# Mutating a nanobody against a resolvase/invertase-type recombinase

The target was a resolvase/invertase-type recombinase catalytic domain-containing protein from Bacillaceae.

Target sequence: MAFKKLPYKKALVVDVNGNLGHVSDLTEEFSIDIYSVFEIEDEEYKEVRRNIGLTLNFRELLSENDVDVIVVNSISDFSNFEQLFSLVHFFTFIKFNIVFANERIDTGKKQSLFEVLQYVQSSFSKAG

Starting nanobody, numbered sequentially: EVQLVESGGGLVQAGGSLRLSCVASGITIEDDLLAWYRQPPGNERDWVATILKTIVGYADSVKGRFTVSRDNAKNTLYLQMNSLEPEDTATYYCWDDDDDIWGQGTLVTVSS

Folding the sequences together gives this model.
Amino acid sequence: MAFKKLPYKKALVVDVNGNLGHVSDLTEEFSIDIYSVFEIEDEEYKEVRRNIGLTLNFRELLSENDVDVIVVNSISDFSNFEQLFSLVHFFTFIKFNIVFANERIDTGKKQSLFEVLQYVQSSFSKAG
Amino acid sequence: EVQLVESGGGLVQAGGSLRLSCVASGITIEDDLLAWYRQPPGNERDWVATILKTIVGYADSVKGRFTVSRDNAKNTLYLQMNSLEPEDTATYYCWDDDDDIWGQGTLVTVSS
Repeated sequence: MAFKKLPYKKALVVDVNGNLGHVSDLTEEFSIDIYSVFEIEDEEYKEVRRNIGLTLNFRELLSENDVDVIVVNSISDFSNFEQLFSLVHFFTFIKFNIVFANERIDTGKKQSLFEVLQYVQSSFSKAG
Repeated sequence: EVQLVESGGGLVQAGGSLRLSCVASGITIEDDLLAWYRQPPGNERDWVATILKTIVGYADSVKGRFTVSRDNAKNTLYLQMNSLEPEDTATYYCWDDDDDIWGQGTLVTVSS
């Protein structure tokens, strides 16, 4: 898959396992500035995801800094479906789209989000 | 008027089961992303489970014990809670993403 154009200007990057090569390719290709990089297992970030007061403050912080997209390197970087799903839920809750740089998938369409989750769930289920 | 109303909470012994309901009115929830959250005493709300069409996801702490489901004919979201533990004690809330609304909550108390 390929994007012909992306409307985003500034990204928060969520780092799943230290691989960010596709993030660099995507953000350079589409001239997307990087606001910050958060590790998915960072204890402060995990607390933000659990505590709704901190979650809403985080939403406000991102908006105040003109962040308009979340970028993740690849779906394949995730350890399991639940890790991916909880991240997707979290950013859906605070109204941010996620772009998966390697797969070139944007969750901004509800149908694309459903299809991503369905595909990934099927992939991890086969391993079980 | 758009609202979500939770019910089914109560006092239950550890190891027991409980089913929560969240009835929606003023909206149709069939294609919405819906979630359950819970707020333990003295703490903030934590995510529990989410459903979008046929796809479901759970917090690690409840996986294998809780099941989220939906009955579109009754416009109702459910949370089946099995093997309850004292740590599951909380007020449980349903949330609808598409309208960004919450219910009022239903209290679940799990005693030792």

All structures and binding effects described here were computed, not measured.

## Thr50 to Trp and Asp97 to Thr

This mutant was a much poorer predicted binder than the starting design, the first incumbent, and could not be placed reliably on the target. In CDR2, Thr50 had packed against target Phe85 and hydrogen-bonded to His89; in CDR3, Asp97 had formed a salt bridge with target Lys95. Crowding by tryptophan or loss of either polar interaction could have been responsible.

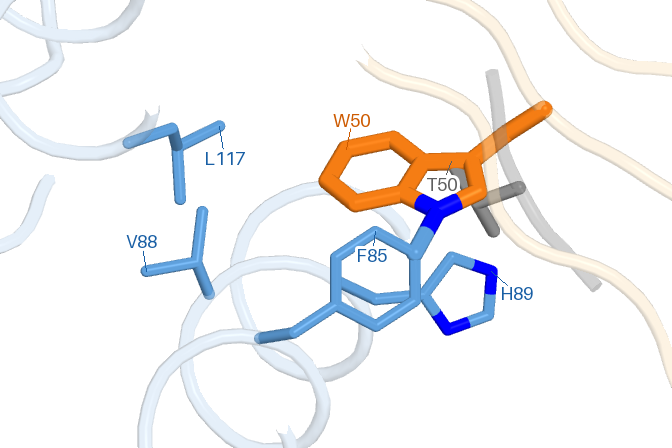
Thr50 to Trp (old side chain gray, new orange) beside target Phe85, Val88, His89 and Leu117 (blue). Dashes in these pictures mark polar contacts in a single prediction; only those that persist from model to model count as bonds in the text.

## Leu52 to Phe, Ile55 to Val and Asp98 to Glu

Together these mutations made a better predicted binder, which became the incumbent. In CDR2, Phe52 kept leucine's contacts with target Lys110, Leu113 and Phe114, while Val55 added target Phe81 to a largely hydrophobic set of partners. Glu98 only grazed target Lys110, whose salt bridge passed from binder Asp98 to Asp97, and the binder's Val56 backbone gained a hydrogen bond to target Gln121. No single mutation could be credited.

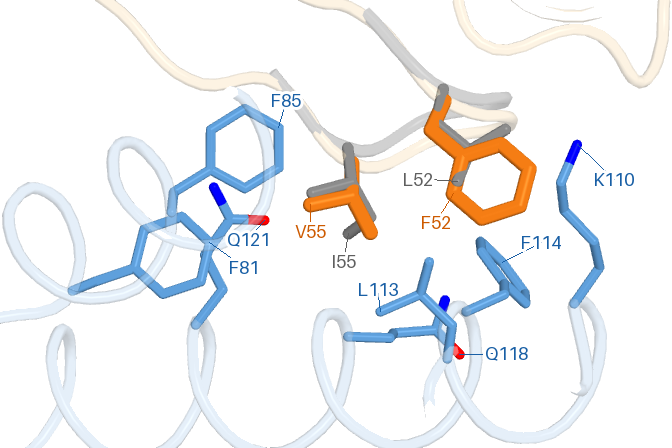
Ile55 to Val and Leu52 to Phe among target Phe81, Phe85, Lys110, Leu113, Phe114, Gln118 and Gln121.

## Leu33 to Met, Thr54 to Pro and Gly57 to Thr

A far poorer predicted binder resulted, with no dependable pose. Binder Leu33 and Gly57 had only brushed the target, but Thr54 had hydrogen-bonded to target Gln118. Proline, which donates no hydrogen bond and restricts the backbone, may have distorted CDR2.

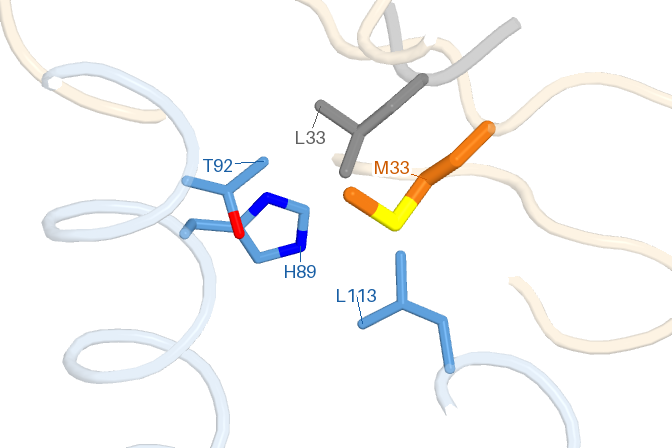
Leu33 to Met near target His89, Thr92 and Leu113.

## Leu33 to Phe and Ala35 to Pro

The double CDR1 mutant was a much poorer predicted binder, and its placement was uncertain. Both original residues had lightly touched target His89, so lost contacts explained little. Proline may have disturbed the strand supporting the loop, although this mutant could not separate the two mutations.

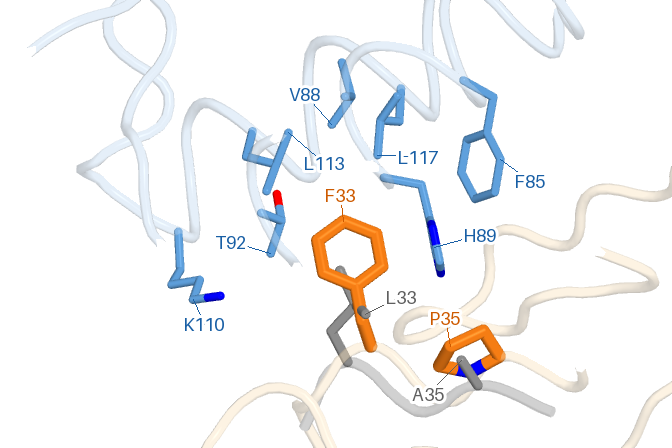
Leu33 to Phe and Ala35 to Pro facing target Phe85, Val88, His89, Thr92, Lys110, Leu113 and Leu117.

## Ala59 to Gly and Asp99 to Glu

This pair gave a better predicted binder and was carried forward. Neither position, in CDR2 and CDR3 respectively, touched the target consistently before or after mutation, so the contacts left the gain unexplained.

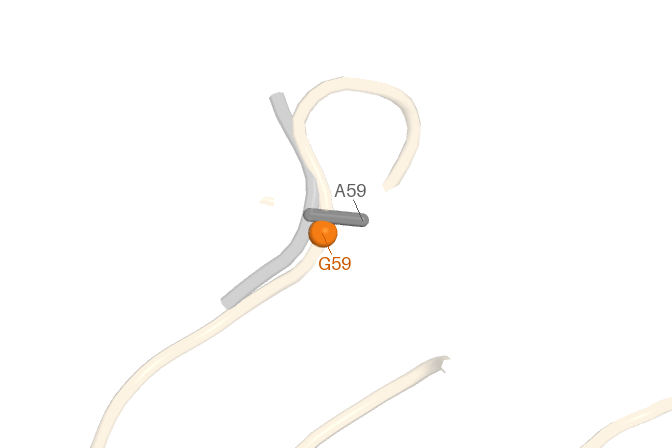
Ala59 to Gly, with no target residue near enough to draw.

## Val55 to His and Asp100 to Ser

Against the new incumbent, this mutant was a far poorer predicted binder and lacked a convincing pose. Val55 had nestled among target Phe81, Phe85, Phe114, Leu117 and Gln118, a mostly nonpolar patch probably ill suited to a polar imidazole. Serine may also have sacrificed Asp100's packing against target Lys95.

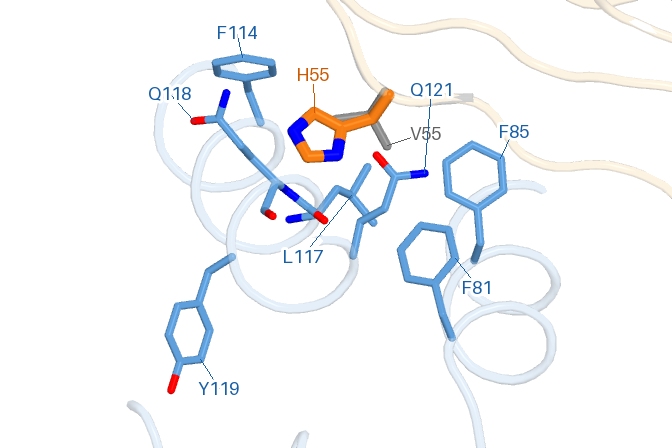
Val55 to His, laid onto the incumbent's pose, amid target Phe81, Phe85, Phe114, Leu117, Gln118, Tyr119 and Gln121.

## Gly57 to Ile and Asp97 to Tyr

Enlarging both residues produced a much poorer predicted binder. Ile57 packed against target Phe85, and Tyr97 against target Thr92 and Lys95, keeping the backbone hydrogen bond to the latter. However, Asp97's salt bridges to target Lys95 and Lys110 disappeared, as did one between framework Lys63 and target Glu82. The added packing apparently could not replace those charge pairs.

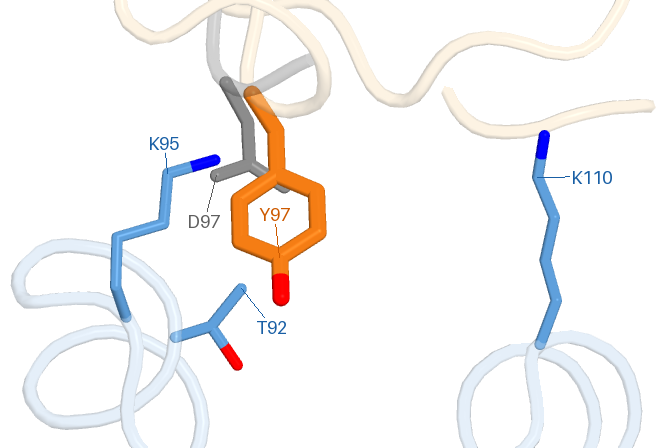
Asp97 to Tyr beside target Thr92, Lys95 and Lys110.

## Asp97 to Gln and Glu98 to Lys

These CDR3 mutations made a far poorer predicted binder. Gln97 rested against target Thr92, giving up both salt bridges and the backbone hydrogen bond, while Lys98, like the glutamate it replaced, found no lasting partner. Binder Asp100 gained a salt bridge to target Lys95, but a less acidic loop probably matched the target's lysines less well.

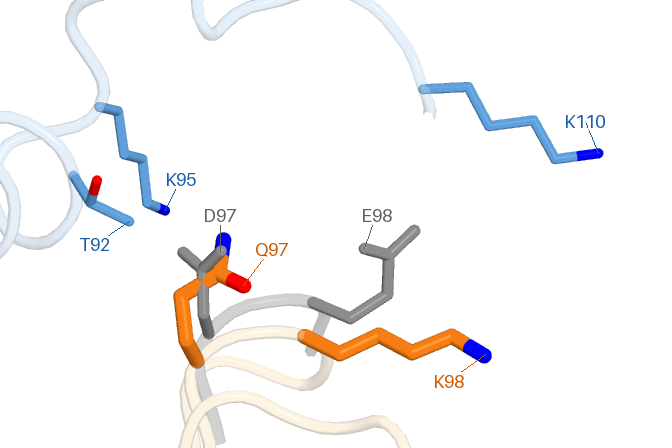
Asp97 to Gln and Glu98 to Lys near target Thr92, Lys95 and Lys110.

## Phe52 to Asn

This mutation alone gave a much poorer predicted binder, with no trustworthy model of the complex. The phenyl ring had lain against target Lys110, Leu113 and Phe114. A short, polar amide presumably covered that surface poorly and was costly to remove from water.

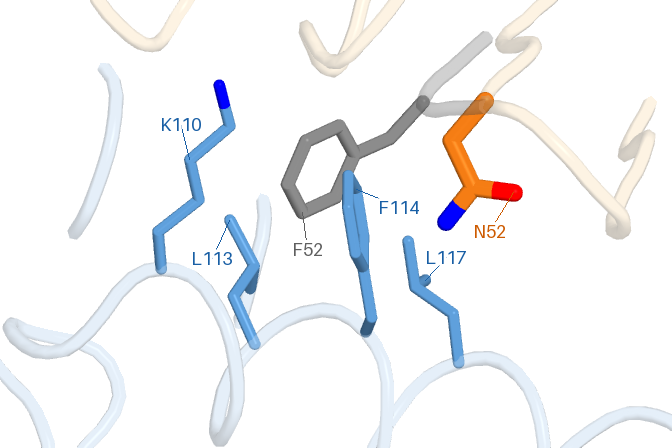
Phe52 to Asn facing target Lys110, Leu113, Phe114 and Leu117.

## Lys53 to Pro and Asp97 to Trp

The mutant was a far poorer predicted binder whose pose remained unresolved. In CDR2, Lys53 had hydrogen-bonded to target Gln111 and leaned on Phe114. Proline lacked that reach, and tryptophan lacked Asp97's charge, so either mutation could have done the damage.

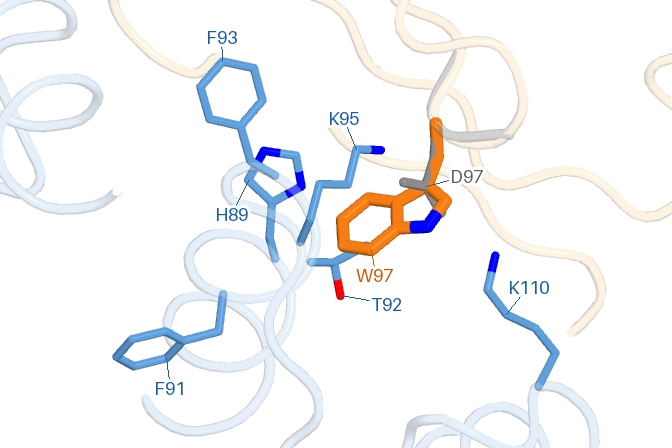
Asp97 to Trp, laid onto the incumbent's pose, near target His89, Phe91, Thr92, Phe93, Lys95 and Lys110.

## Phe52 to Tyr and Gly57 to Glu

This combination, too, was a much poorer predicted binder without a reliable pose. Tyrosine added a hydroxyl to the ring that had met target Leu113 and Phe114, and glutamate put a charge where glycine had skimmed target Phe85. Both plausibly mismatched these nonpolar surroundings.

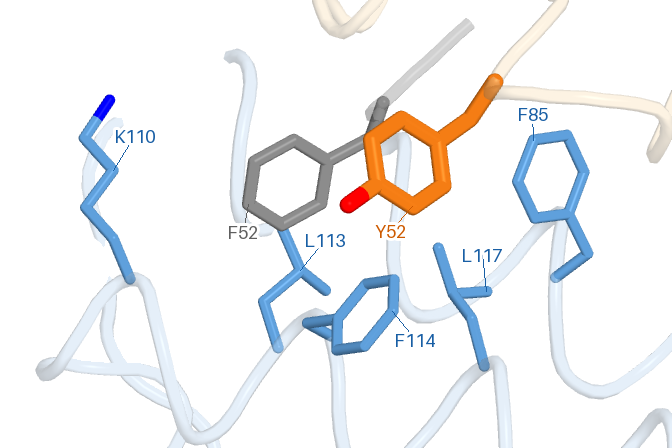
Phe52 to Tyr with target Phe85, Lys110, Leu113, Phe114 and Leu117.

## Phe52 to Ile and Asp100 to Glu

The result was a comparable predicted binder, and the incumbent stayed. The binder's Ile52 made only glancing contacts with target Lys110, Phe114 and Leu117, while Glu100 preserved the packing against target Lys95. Binder Asp97 lost its bridge to target Lys110, but Leu33 settled against target Thr92, perhaps compensating. An aromatic ring at position 52 thus seemed dispensable in this combination.

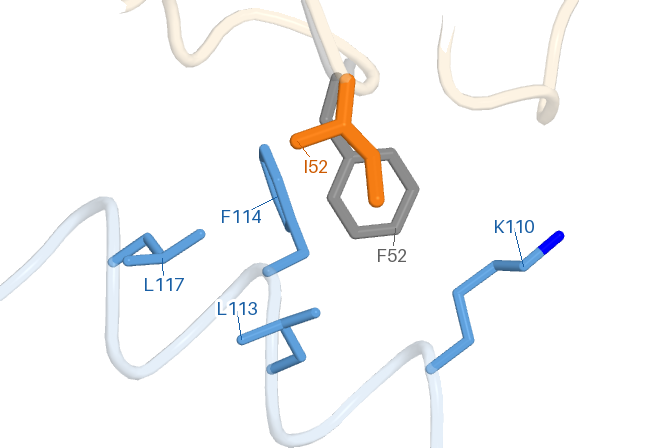
Phe52 to Ile beside target Lys110, Leu113, Phe114 and Leu117.

## Phe52 to Trp and Gly57 to Val

The two larger CDR2 residues yielded a far poorer predicted binder that could not be positioned with confidence. The indole may have been too big for phenylalanine's site on target Leu113 and Phe114, or valine may have disrupted the close approach to target Phe85 that glycine allowed.

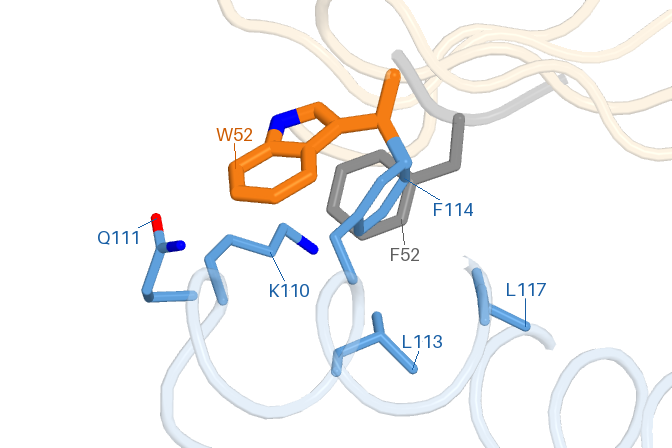
Phe52 to Trp among target Lys110, Gln111, Leu113, Phe114 and Leu117.

## Phe52 to Tyr

On its own, this mutation made a poorer predicted binder. Tyr52 retained target Leu113 and Phe114 but no longer packed against Lys110, and binder Lys53 lost its hydrogen bond to target Gln111. Accommodating the hydroxyl probably nudged the loop. The loss was milder than with Gly57 to Glu included, suggesting that the glutamate had carried its own penalty.

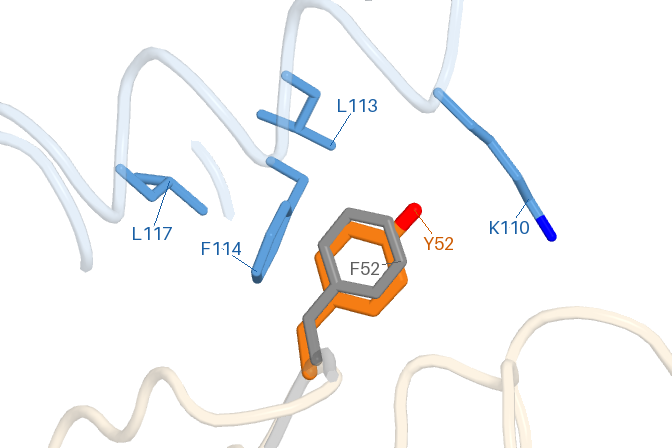
Phe52 to Tyr against target Lys110, Leu113, Phe114 and Leu117.

## Phe52 to Tyr and Asp97 to Ser

Pairing these mutations gave a much poorer predicted binder. Tyr52 now hydrogen-bonded to the backbone of target Lys110, but binder Lys53 again lost target Gln111, and Val55 lost its packing against target Phe114 and Gln118. Ser97 kept the backbone hydrogen bond to target Lys95 but neither salt bridge. The steeper decline than with tyrosine alone pointed to the value of Asp97's charge.

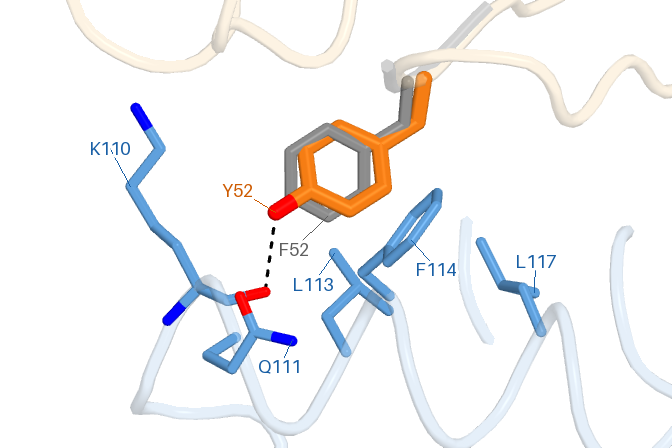
Phe52 to Tyr alongside target Lys110, Gln111, Leu113, Phe114 and Leu117.

## Leu33 to Phe

This single CDR1 mutant was a better predicted binder and became the incumbent. Where leucine had scarcely reached target His89 and Thr92, phenylalanine packed against Phe85, Val88, Thr92, Lys110 and Leu113, apparently filling spare room between helices. Binder Phe52 gained contact with target Leu117, although framework Trp47 lost target Phe85. The gain implicated Ala35 to Pro in the earlier double mutant's decline.

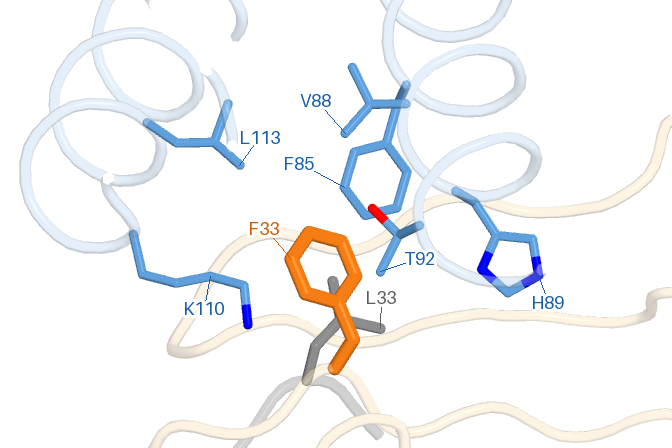
Leu33 to Phe among target Phe85, Val88, His89, Thr92, Lys110 and Leu113.

## Ala35 to Tyr and Val55 to Tyr

With two new tyrosines, the nanobody was a far poorer predicted binder, and its pose shifted. Tyr35 packed against target His89 and Thr92, but Tyr55 lacked valine's contacts with target Phe81 and Phe85, and Phe33 left target Phe85, Val88 and Thr92. The extra bulk probably displaced the binder, and new polar contacts from its Asp31 and Asp32 to target Lys110 did not compensate.

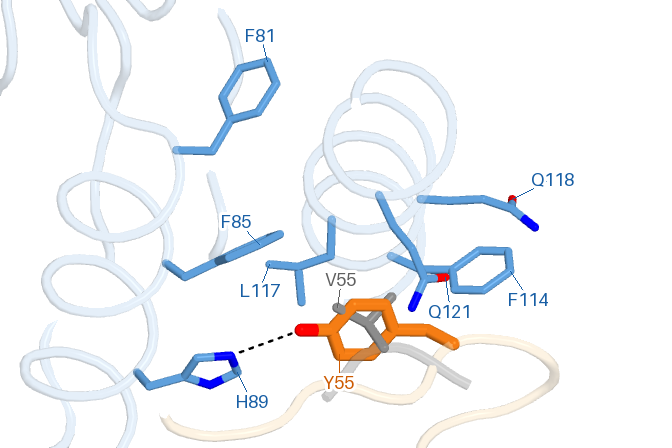
Val55 to Tyr near target Phe81, Phe85, His89, Phe114, Leu117, Gln118 and Gln121.

## The final design and the target's preferences

The best design, a far better predicted binder than the start, carried Leu33 to Phe, Leu52 to Phe, Ile55 to Val, Ala59 to Gly, Asp98 to Glu and Asp99 to Glu. Its interface was modelled with confidence.

Final sequence: EVQLVESGGGLVQAGGSLRLSCVASGITIEDDFLAWYRQPPGNERDWVATIFKTVVGYGDSVKGRFTVSRDNAKNTLYLQMNSLEPEDTATYYCWDDEEDIWGQGTLVTVSS

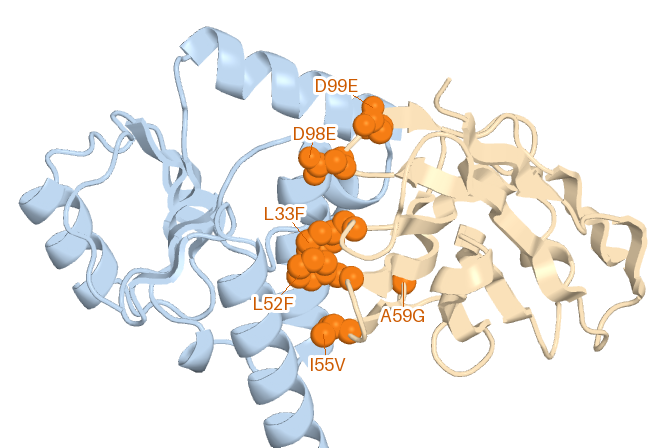
The final complex, with the target pale blue, the binder pale orange and the mutated side chains as orange spheres.

The predictions favored nonpolar side chains of fitting size against the target's helices: phenylalanine at binder position 33, phenylalanine or perhaps isoleucine at 52, and compact valine at 55. They also favored aspartate at 97, facing target Lys95 and Lys110.

Retained residues supplied the remaining interface. Binder Tyr37, Trp47 and Thr50 hydrogen-bonded to target His89, Lys53 and Thr54 did so to target Gln111 and Gln118 respectively, and Trp95 and Trp102 covered target Phe93.

Polar residues at binder position 52 were disfavored even as single mutations. On the less direct evidence of combined mutations, the predictions also argued against neutralizing Asp97, replacing Gly57, placing bulky rings at 35, 50 or 55, and introducing proline at 35, 53 or 54.